# Side-chain recognition between a minibinder and a Brevundimonas HIT domain

The target was a HIT domain-containing protein from Brevundimonas, possibly a single domain of it, and the binder was a 68-residue minibinder.

Target sequence: MSGSPSPADWPDAVFRPDPAFEAGSTAAVDWPLCQVRLQRDARFAWLILIPRRPGLVEIEDLTPVERVMLTEETVRAGRVVRAVAQGWGRPIDKLNVAALGNVTRQLHLHVVGRRPDDGLWPDPVWGRGAAVLPAAPLLEQALAVVRAG

Starting binder sequence: MKTKFEEIVEEIKELKKQGKPTYKFRNSDSDLFTEEGAKLVRKAAAEVGLKAEYVNGDPTYWELKRIK

Predicted starting complex, target first:
């Protein structure tokens, strides 16, 4: 069937970040594709990228061009994560990139800077350990780096 | 009209009735997941004999446990 879906099948055409993202992160900047958020956890330099298209759940829901854009913005996010961590005096050893979210179904990618001394190495960080809320100056310093990136 | 603190205490009391070793406190108010909000949540949990730990889960939540 090559026709358009019926009006009843169309989701809301406006991009809206899932409210659940506010619990753990702060919106920092919009890139050409993604809203970029900083996770509020002082243990890690950690960005969340949310492609600004309505109705996305999986990477396969993006067009091929959008998947290329997402990959390029993931590379950019890695540089920004390294810059955030450098500003904290904790240079990154390795990046972890993952599209994880069983309950928060809206498509998003995590980009996390890892160090052998980060407290959870070599294990994944999602849902593990007591997160450390950053003090406001630390948070604002990191947000400024993300916004400049 | 209840204060924000009183509302949180009541929510945590309801969770505590489940009789579990730990509880996941998920609240849609994003202000509870800032430095200032964390003070409020910790104080509210302590009011009912629990401590609160901030966990980056899906979604992020407060894990509440008995102080002992």
């Amino acid at each position: 069937m090559s026709g358009s879906p019926s009006p009843a099948d169309w989701p809301d055409a406006v991009f809206r970040p899932d409210p659940a993202f506010e619990a753990g992160s702060t919106a920092a900047v919009d890139w050409p594709l993604c809203q970029v958020r900083l996770q509020r956890d002082a243990r890690f330099a950690w960005l969340i990228l949310i492609p600004r298209r309505p109705g996305l759940v999986e990477i396969e829901d993006l067009t091929p061009v959008e998947r290329v854009m997402l990959t390029e913005e993931t590379v950019r996010a890695g540089r920004v994560v390294r810059a955030v961590a450098q500003g904290w005096g904790r240079p990154i050893d390795k990046l972890n990139v993952a599209a994880l979210g069983n309950v928060t179904r809206q498509l998003h990618l995590h980009v996390v800077g890892r160090r052998p001394d980060d407290g959870l190495w070599p294990d994944p960080v999602w849902g593990r350990g007591a997160a450390v809320l950053p003090a406001a100056p630390l948070l604002e310093q990191a947000l400024a780096v993300v916004r400049a990136g | 009209m209840k204060t924000k603190f009183e509302e949180i205490v009541e929510e945590i009391k309801e969770l505590k009735k489940q009789g579990k070793p730990t509880y996941k406190f998920r609240n849609s108010d994003s202000d509870l997941f800032t430095e200032e909000g964390a003070k409020l949540v910790r104080k509210a949990a302590a009011e009912v004999g629990l401590k609160a730990e901030y966990v980056n889960g899906d979604p992020t939540y407060w894990e509440l446990k008995r102080i002992k």

The site comprised the target's Glu22–Gly24 stretch, a patch formed by Gln39, Arg40, Asp41 and Trp46, and loops around Val103 and from Gly127 onward. The binder's second strand lay along the latter loop, while its loop residues 30, 33 and 56–60 reached the rest. The binding effects described here came from predictions based on computed structures, and none was measured. Each trial started from the best design so far, the incumbent.

## 1. Positions 28, 30 and 33

The swaps p.Ser28Asp, p.Ser30Val and p.Phe33Tyr left the modelled interface about level and were not kept. These binder loop positions retained their roles: 28 had no stable partner, 30 rested against target Glu22, and 33 met target Ala23 while making a backbone hydrogen bond to Arg40.

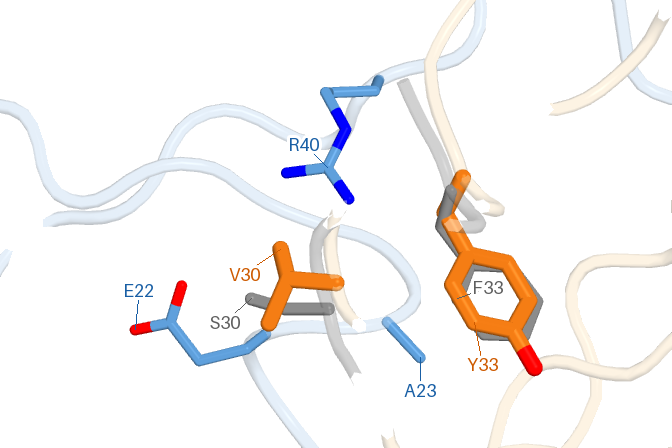
The swaps p.Phe33Tyr and p.Ser30Val, old side chains gray and new ones orange, with target Glu22, Ala23 and Arg40 in blue. The close-ups each come from a single predicted structure, whose polar contacts are dashed; the text goes by what most predictions agree on, which may be fewer bonds.

## 2. Positions 30, 35 and 53

A variant carrying p.Ser30Lys, p.Glu35Asp and p.Glu53Ser roughly matched the incumbent in silico and was set aside. Binder Lys30 lost target Glu22, Asp35 lost a faint contact around target Ala135, and Ser53 only grazed target Ala130, which glutamate had lain against. Those contacts apparently contributed little.

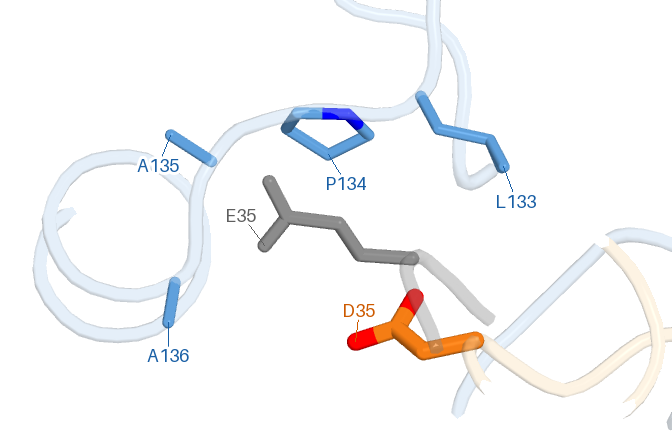
The swap p.Glu35Asp with target Leu133, Pro134, Ala135 and Ala136.

## 3. Positions 30, 55 and 58

With p.Ser30Thr, p.Val55Met and p.Asp58Tyr, the modelled interface deteriorated, and the incumbent stayed. The variant could not be placed reliably. Binder Asp58 had hydrogen-bonded to the backbone of target Asn102, Val103 and Thr104, a role well suited to a compact carboxylate. Tyrosine may have disrupted this, although the swaps facing target Glu22 and Gly127 could also have mattered.

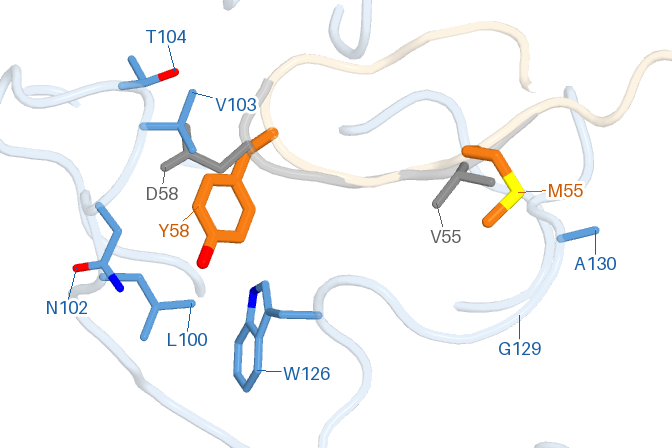
The swaps p.Asp58Tyr and p.Val55Met with target Asn102, Val103, Thr104 and Trp126.

## 4. Positions 53, 57 and 58

The combination p.Glu53Val, p.Gly57Asp and p.Asp58Ala underperformed in silico and was dropped. No dependable arrangement emerged. Alanine could not reproduce the binder aspartate's side-chain hydrogen bonds, and replacing the flexible glycine near target Gly127 may have strained the binder loop. Neither effect was separated from the swap facing target Ala130.

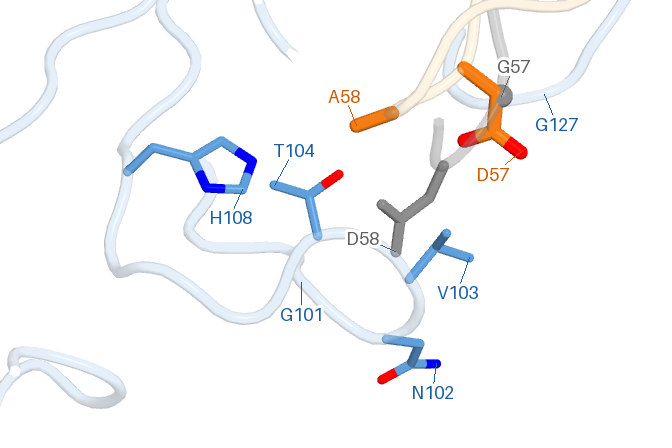
The swaps p.Asp58Ala and p.Gly57Asp with target Gly101–Thr104, His108 and Gly127.

## 5. Position 33

Alone, p.Phe33Tyr made no appreciable computed difference and was not retained. Both aromatic residues met target Ala23 and made the backbone hydrogen bond to Arg40, so the added hydroxyl seemed merely tolerated.

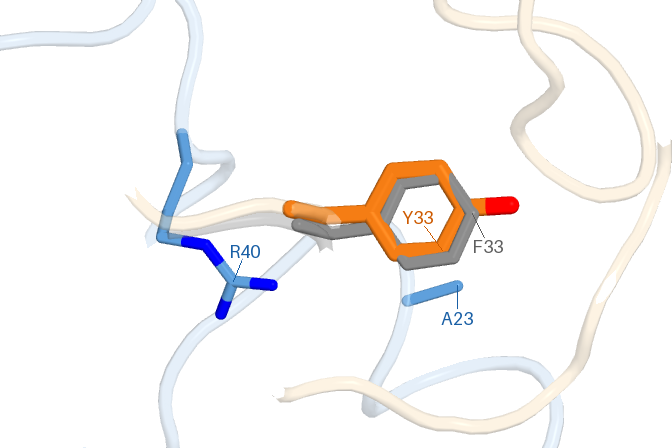
The swap p.Phe33Tyr with target Ala23 and Arg40.

## 6. Position 28

After p.Ser28Asn, the modelled interface held steady and the incumbent remained. Neither loop side chain engaged the target consistently. Binder Tyr54 moved its hydrogen bond from the backbone of target Ala23 to that of Arg40, without evident benefit.

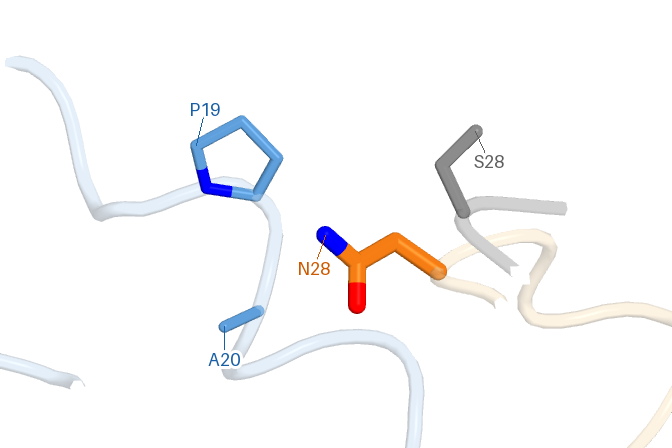
The swap p.Ser28Asn with target Pro19 and Ala20.

## 7. Position 50

The swap p.Leu50Phe was about neutral in silico and was left behind. This position in the binder's second strand made no lasting target contact with either hydrophobic side chain.

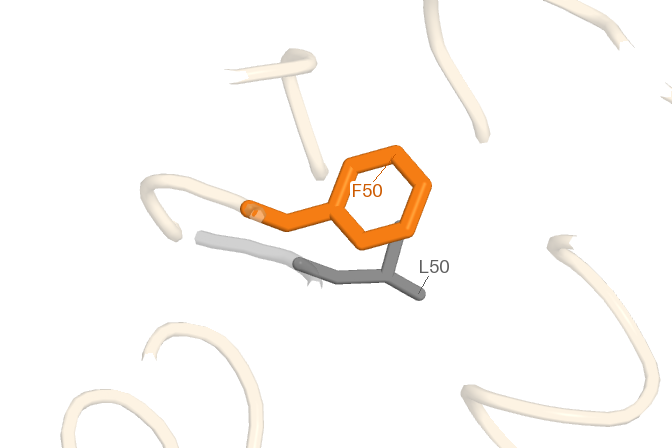
The swap p.Leu50Phe, with no target residue near enough to draw.

## 8. Position 34

Introducing p.Thr34Val produced a near tie in silico, leaving the incumbent in place. The loop threonine had brushed target Leu133, whereas valine leaned on target Arg40. Binder Asp58 meanwhile lost its packing against target Thr104, so gain and loss may have cancelled.

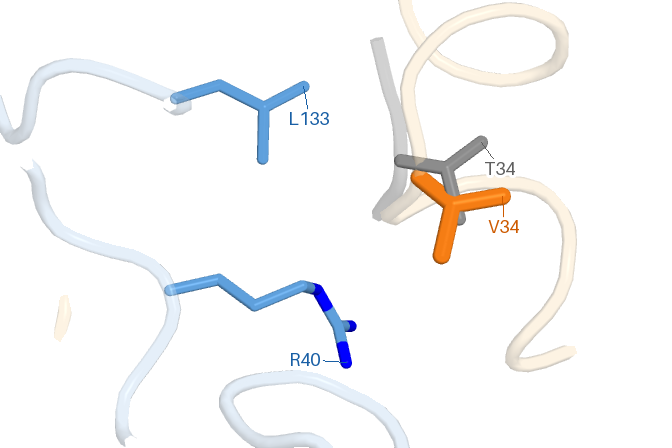
The swap p.Thr34Val with target Arg40 and Leu133.

## 9. Position 56

With p.Asn56Asp, the modelled interface deteriorated, and the swap was rejected. Binder Asn56 had hydrogen-bonded to target Gln39 and Asp41 and lain against Trp46, while the variant had no reliable placement. Because aspartate is nearly the same size, the likely difficulty was chemical: it removed a hydrogen-bond donor and brought a negative charge beside target Asp41.

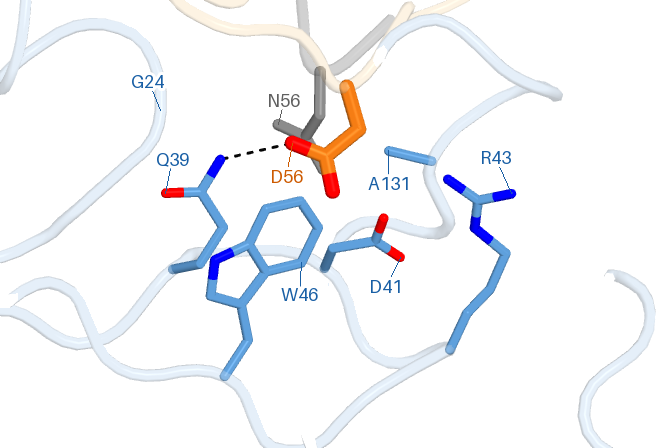
The swap p.Asn56Asp with target Gln39, Asp41, Arg43 and Trp46.

## 10. Positions 28, 33 and 35

Together, p.Ser28Asn, p.Phe33Tyr and p.Glu35Gln improved the modelled interface, and all three entered the incumbent. In the binder's second helix, Glu35 had only skimmed the target. Gln35 settled against target Leu133, Pro134 and Ala135 and hydrogen-bonded to the Leu133 backbone. Binder Asn28 reached target Pro19, binder Tyr33 kept the phenylalanine's contacts, and binder Tyr54 again switched to the target Arg40 backbone.

A neutral amide can donate to a backbone carbonyl and plausibly suited this nonpolar stretch better than a carboxylate. The other two swaps had been neutral singly, but glutamine was never tested alone, so the gain may have required the combination.

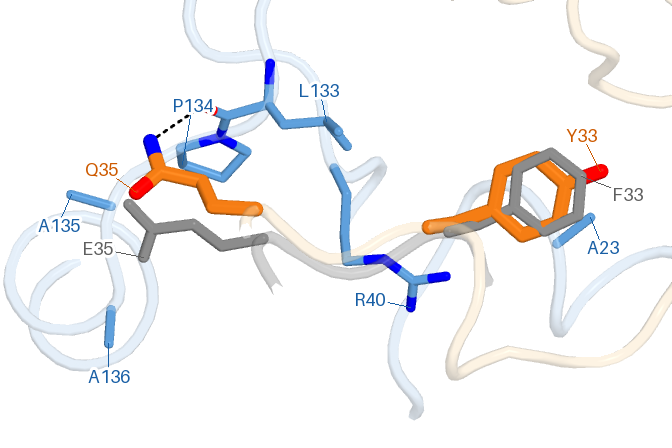
The swaps p.Glu35Gln and p.Phe33Tyr with target Ala23, Arg40 and Leu133–Ala136.

## 11. Positions 30, 54 and 57

The set p.Ser30Ala, p.Tyr54Met and p.Gly57Asn underperformed heavily in silico and was discarded. Its position on the target was uncertain. Binder Tyr54 had lain against target Ala131 and Leu133 while bonding to the Arg40 backbone. Methionine offers neither ring nor hydroxyl, which may explain the decline, though losing binder Gly57 was another candidate.

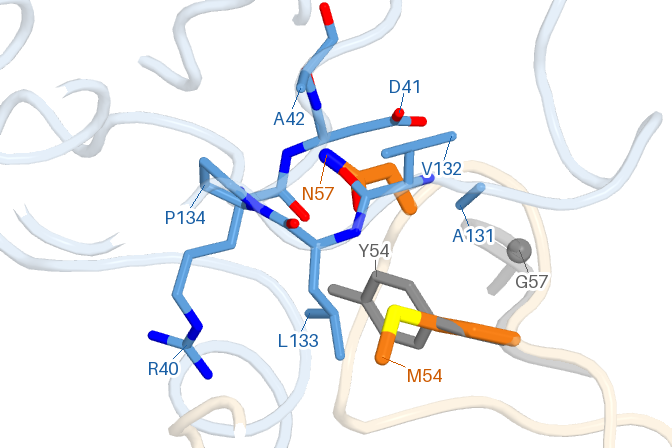
The swaps p.Tyr54Met and p.Gly57Asn, overlaid on the incumbent's pose, with target Arg40, Ala131 and Leu133.

## 12. Positions 35, 56 and 57

Under p.Gln35Ile, p.Asn56Gln and p.Gly57Ile, the modelled interface deteriorated sharply, and the incumbent stood. No trustworthy complex was obtained. The binder lost the amide that bonded to target Leu133, gained length beside target Trp46, and traded a flexible glycine for a branched residue. Any of these could have contributed.

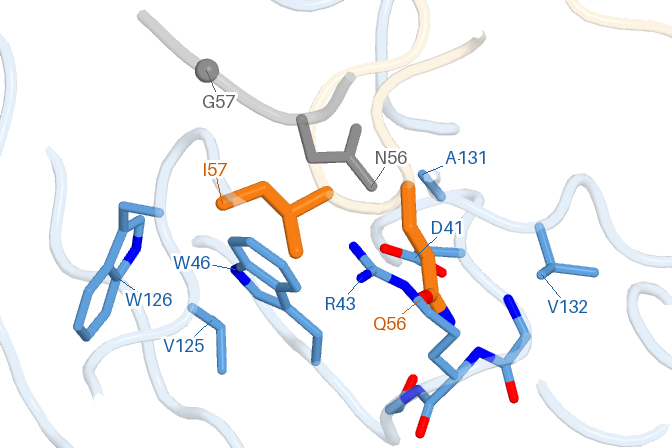
The swaps p.Asn56Gln and p.Gly57Ile, overlaid on the incumbent's pose, with target Asp41, Trp46 and Trp126.

## 13. Position 60

The swap p.Thr60Ser performed much like the incumbent in silico and was not adopted. Threonine had touched target Ala23 and Gly24, while serine kept only Ala23, suggesting that the methyl group was dispensable in this binder loop.

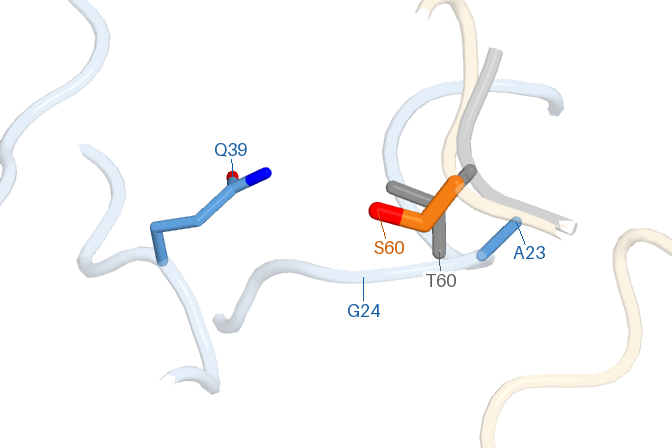
The swap p.Thr60Ser with target Ala23, Gly24 and Gln39.

## 14. Position 56

With p.Asn56Ala, the modelled interface improved greatly, and the variant became the incumbent. Alanine surrendered the hydrogen bonds to target Gln39 and Asp41, yet still nestled against Asp41 and Trp46 and kept the main-chain bond to Gly127. Binder Asp58 gained contact with target Leu100 and His110 while losing a hydrogen bond to Thr104.

Burying an amide costs its interactions with water, and the asparagine's bonds may not have repaid that cost. A small, uncharged side chain perhaps also let the loop seat better, a reading consistent with the aspartate and glutamine variants.

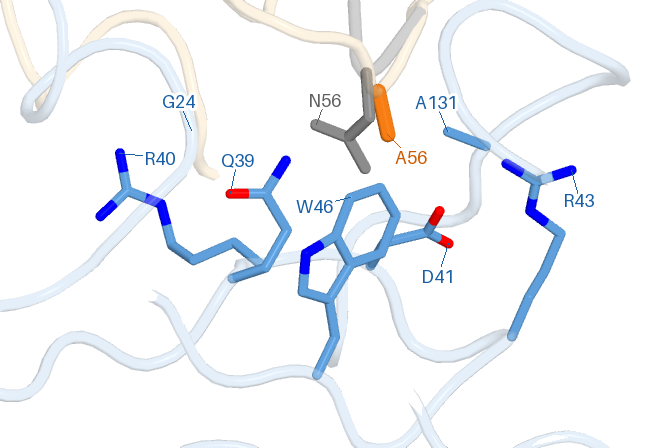
The swap p.Asn56Ala with target Gln39, Asp41 and Trp46.

## 15. Positions 27, 30 and 56

The variant with p.Asn27Gln, p.Ser30His and p.Ala56His underperformed by a wide margin in silico and was dropped. Binder position 27 lost a marginal contact with target Ala23, and position 30 stayed against target Glu22. Binder His56 added contacts with target Gly24, Gln39 and Ala131, plus hydrogen bonds to Gln39 and the Arg40 backbone.

These added contacts did not explain the result. Binder Asn28, however, lost target Pro19 and Ala20, and binder Tyr54 reverted to the target Ala23 backbone. The bulky ring at 56 may have shifted the binder, although its effect was not isolated.

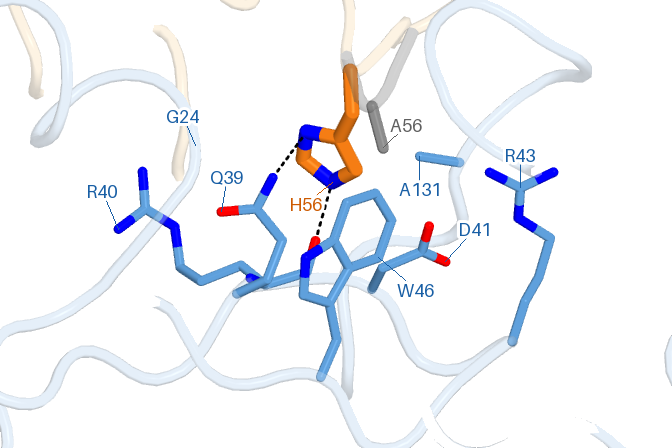
The swap p.Ala56His with target Gly24, Gln39, Arg40, Asp41 and Trp46.

## 16. Positions 42, 55 and 60

Combining p.Arg42Gln, p.Val55Ile and p.Thr60Ser gave a design that outperformed the incumbent in silico and replaced it. Binder helix position 42 had no stable target partner before or after, and Ile55 lay against target Gly127 as valine had. Binder Ser60 kept a hydrogen bond to target Gln39 that threonine had by then acquired, and exchanged packing against Ala23 and Gly24 for a main-chain bond to Ala23.

Nearby, binder Gly57 gained a backbone bond to target Gln39, and binder Asp58 and Pro59 reached target His108 and Ala20, respectively. The loop appeared better seated, but no single swap could be credited, and serine alone had been neutral in an earlier background.

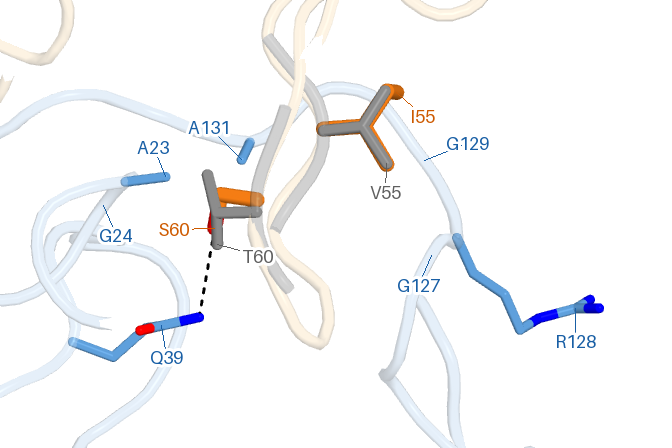
The swaps p.Thr60Ser and p.Val55Ile with target Ala23, Gly24, Gln39 and Gly127.

## 17. Positions 38, 53 and 58

After p.Ala38Asp, p.Glu53Asp and p.Asp58Lys, the modelled interface deteriorated severely, and the incumbent was retained. The variant found no convincing placement. Binder Asp58 had been hydrogen-bonded to target Thr104, His108 and His110, a cluster probably ill suited to a long, positive lysine. The new charge near target Leu133 and the shorter side chain facing target Ala130 may have added to the loss.

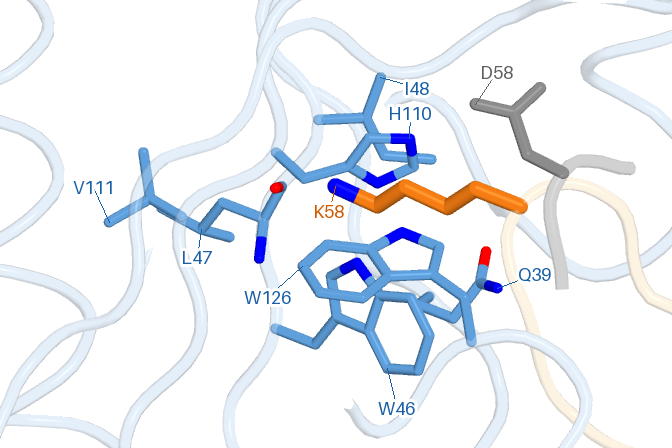
The swap p.Asp58Lys, overlaid on the incumbent's pose, with target Gln39, Trp46, His110 and Trp126.

## The resulting design and the target's preferences

The best design came from trial 16 and far outperformed the start in silico, with a confidently predicted interface. It carried p.Ser28Asn, p.Phe33Tyr, p.Glu35Gln, p.Arg42Gln, p.Val55Ile, p.Asn56Ala and p.Thr60Ser.

Final binder sequence: MKTKFEEIVEEIKELKKQGKPTYKFRNNDSDLYTQEGAKLVQKAAAEVGLKAEYIAGDPSYWELKRIK

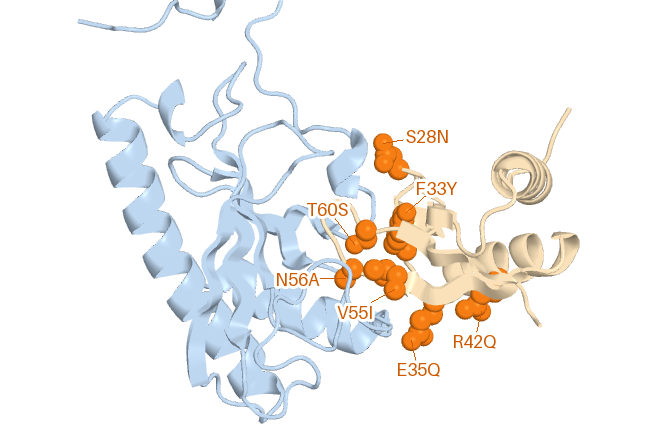
The final complex, with the target pale blue, the binder pale orange and side chains differing from the start as orange spheres.

The predictions favored an interface carried by binder residues 54–60. The clearest preference was for small, uncharged alanine at 56, against target Asp41 and Trp46. Less directly, combined swaps supported the ring and hydroxyl of binder Tyr54, a branched aliphatic residue at 55, flexible Gly57, a carboxylate at 58 facing the target's threonine and histidines, and a small hydroxyl side chain at 60. Outside that segment, the favored binder placed an aromatic residue at 33 against target Ala23 and a neutral amide at 35 along target Leu133–Ala135, while its positions 28, 30, 34 and 50 tolerated change.

The predictions disfavored negative charge at binder position 56, along with combinations that enlarged that residue or replaced Tyr54, Gly57 or Asp58. At this site, the computed fit of the whole loop appeared to matter more than extra hydrogen bonds from a single side chain.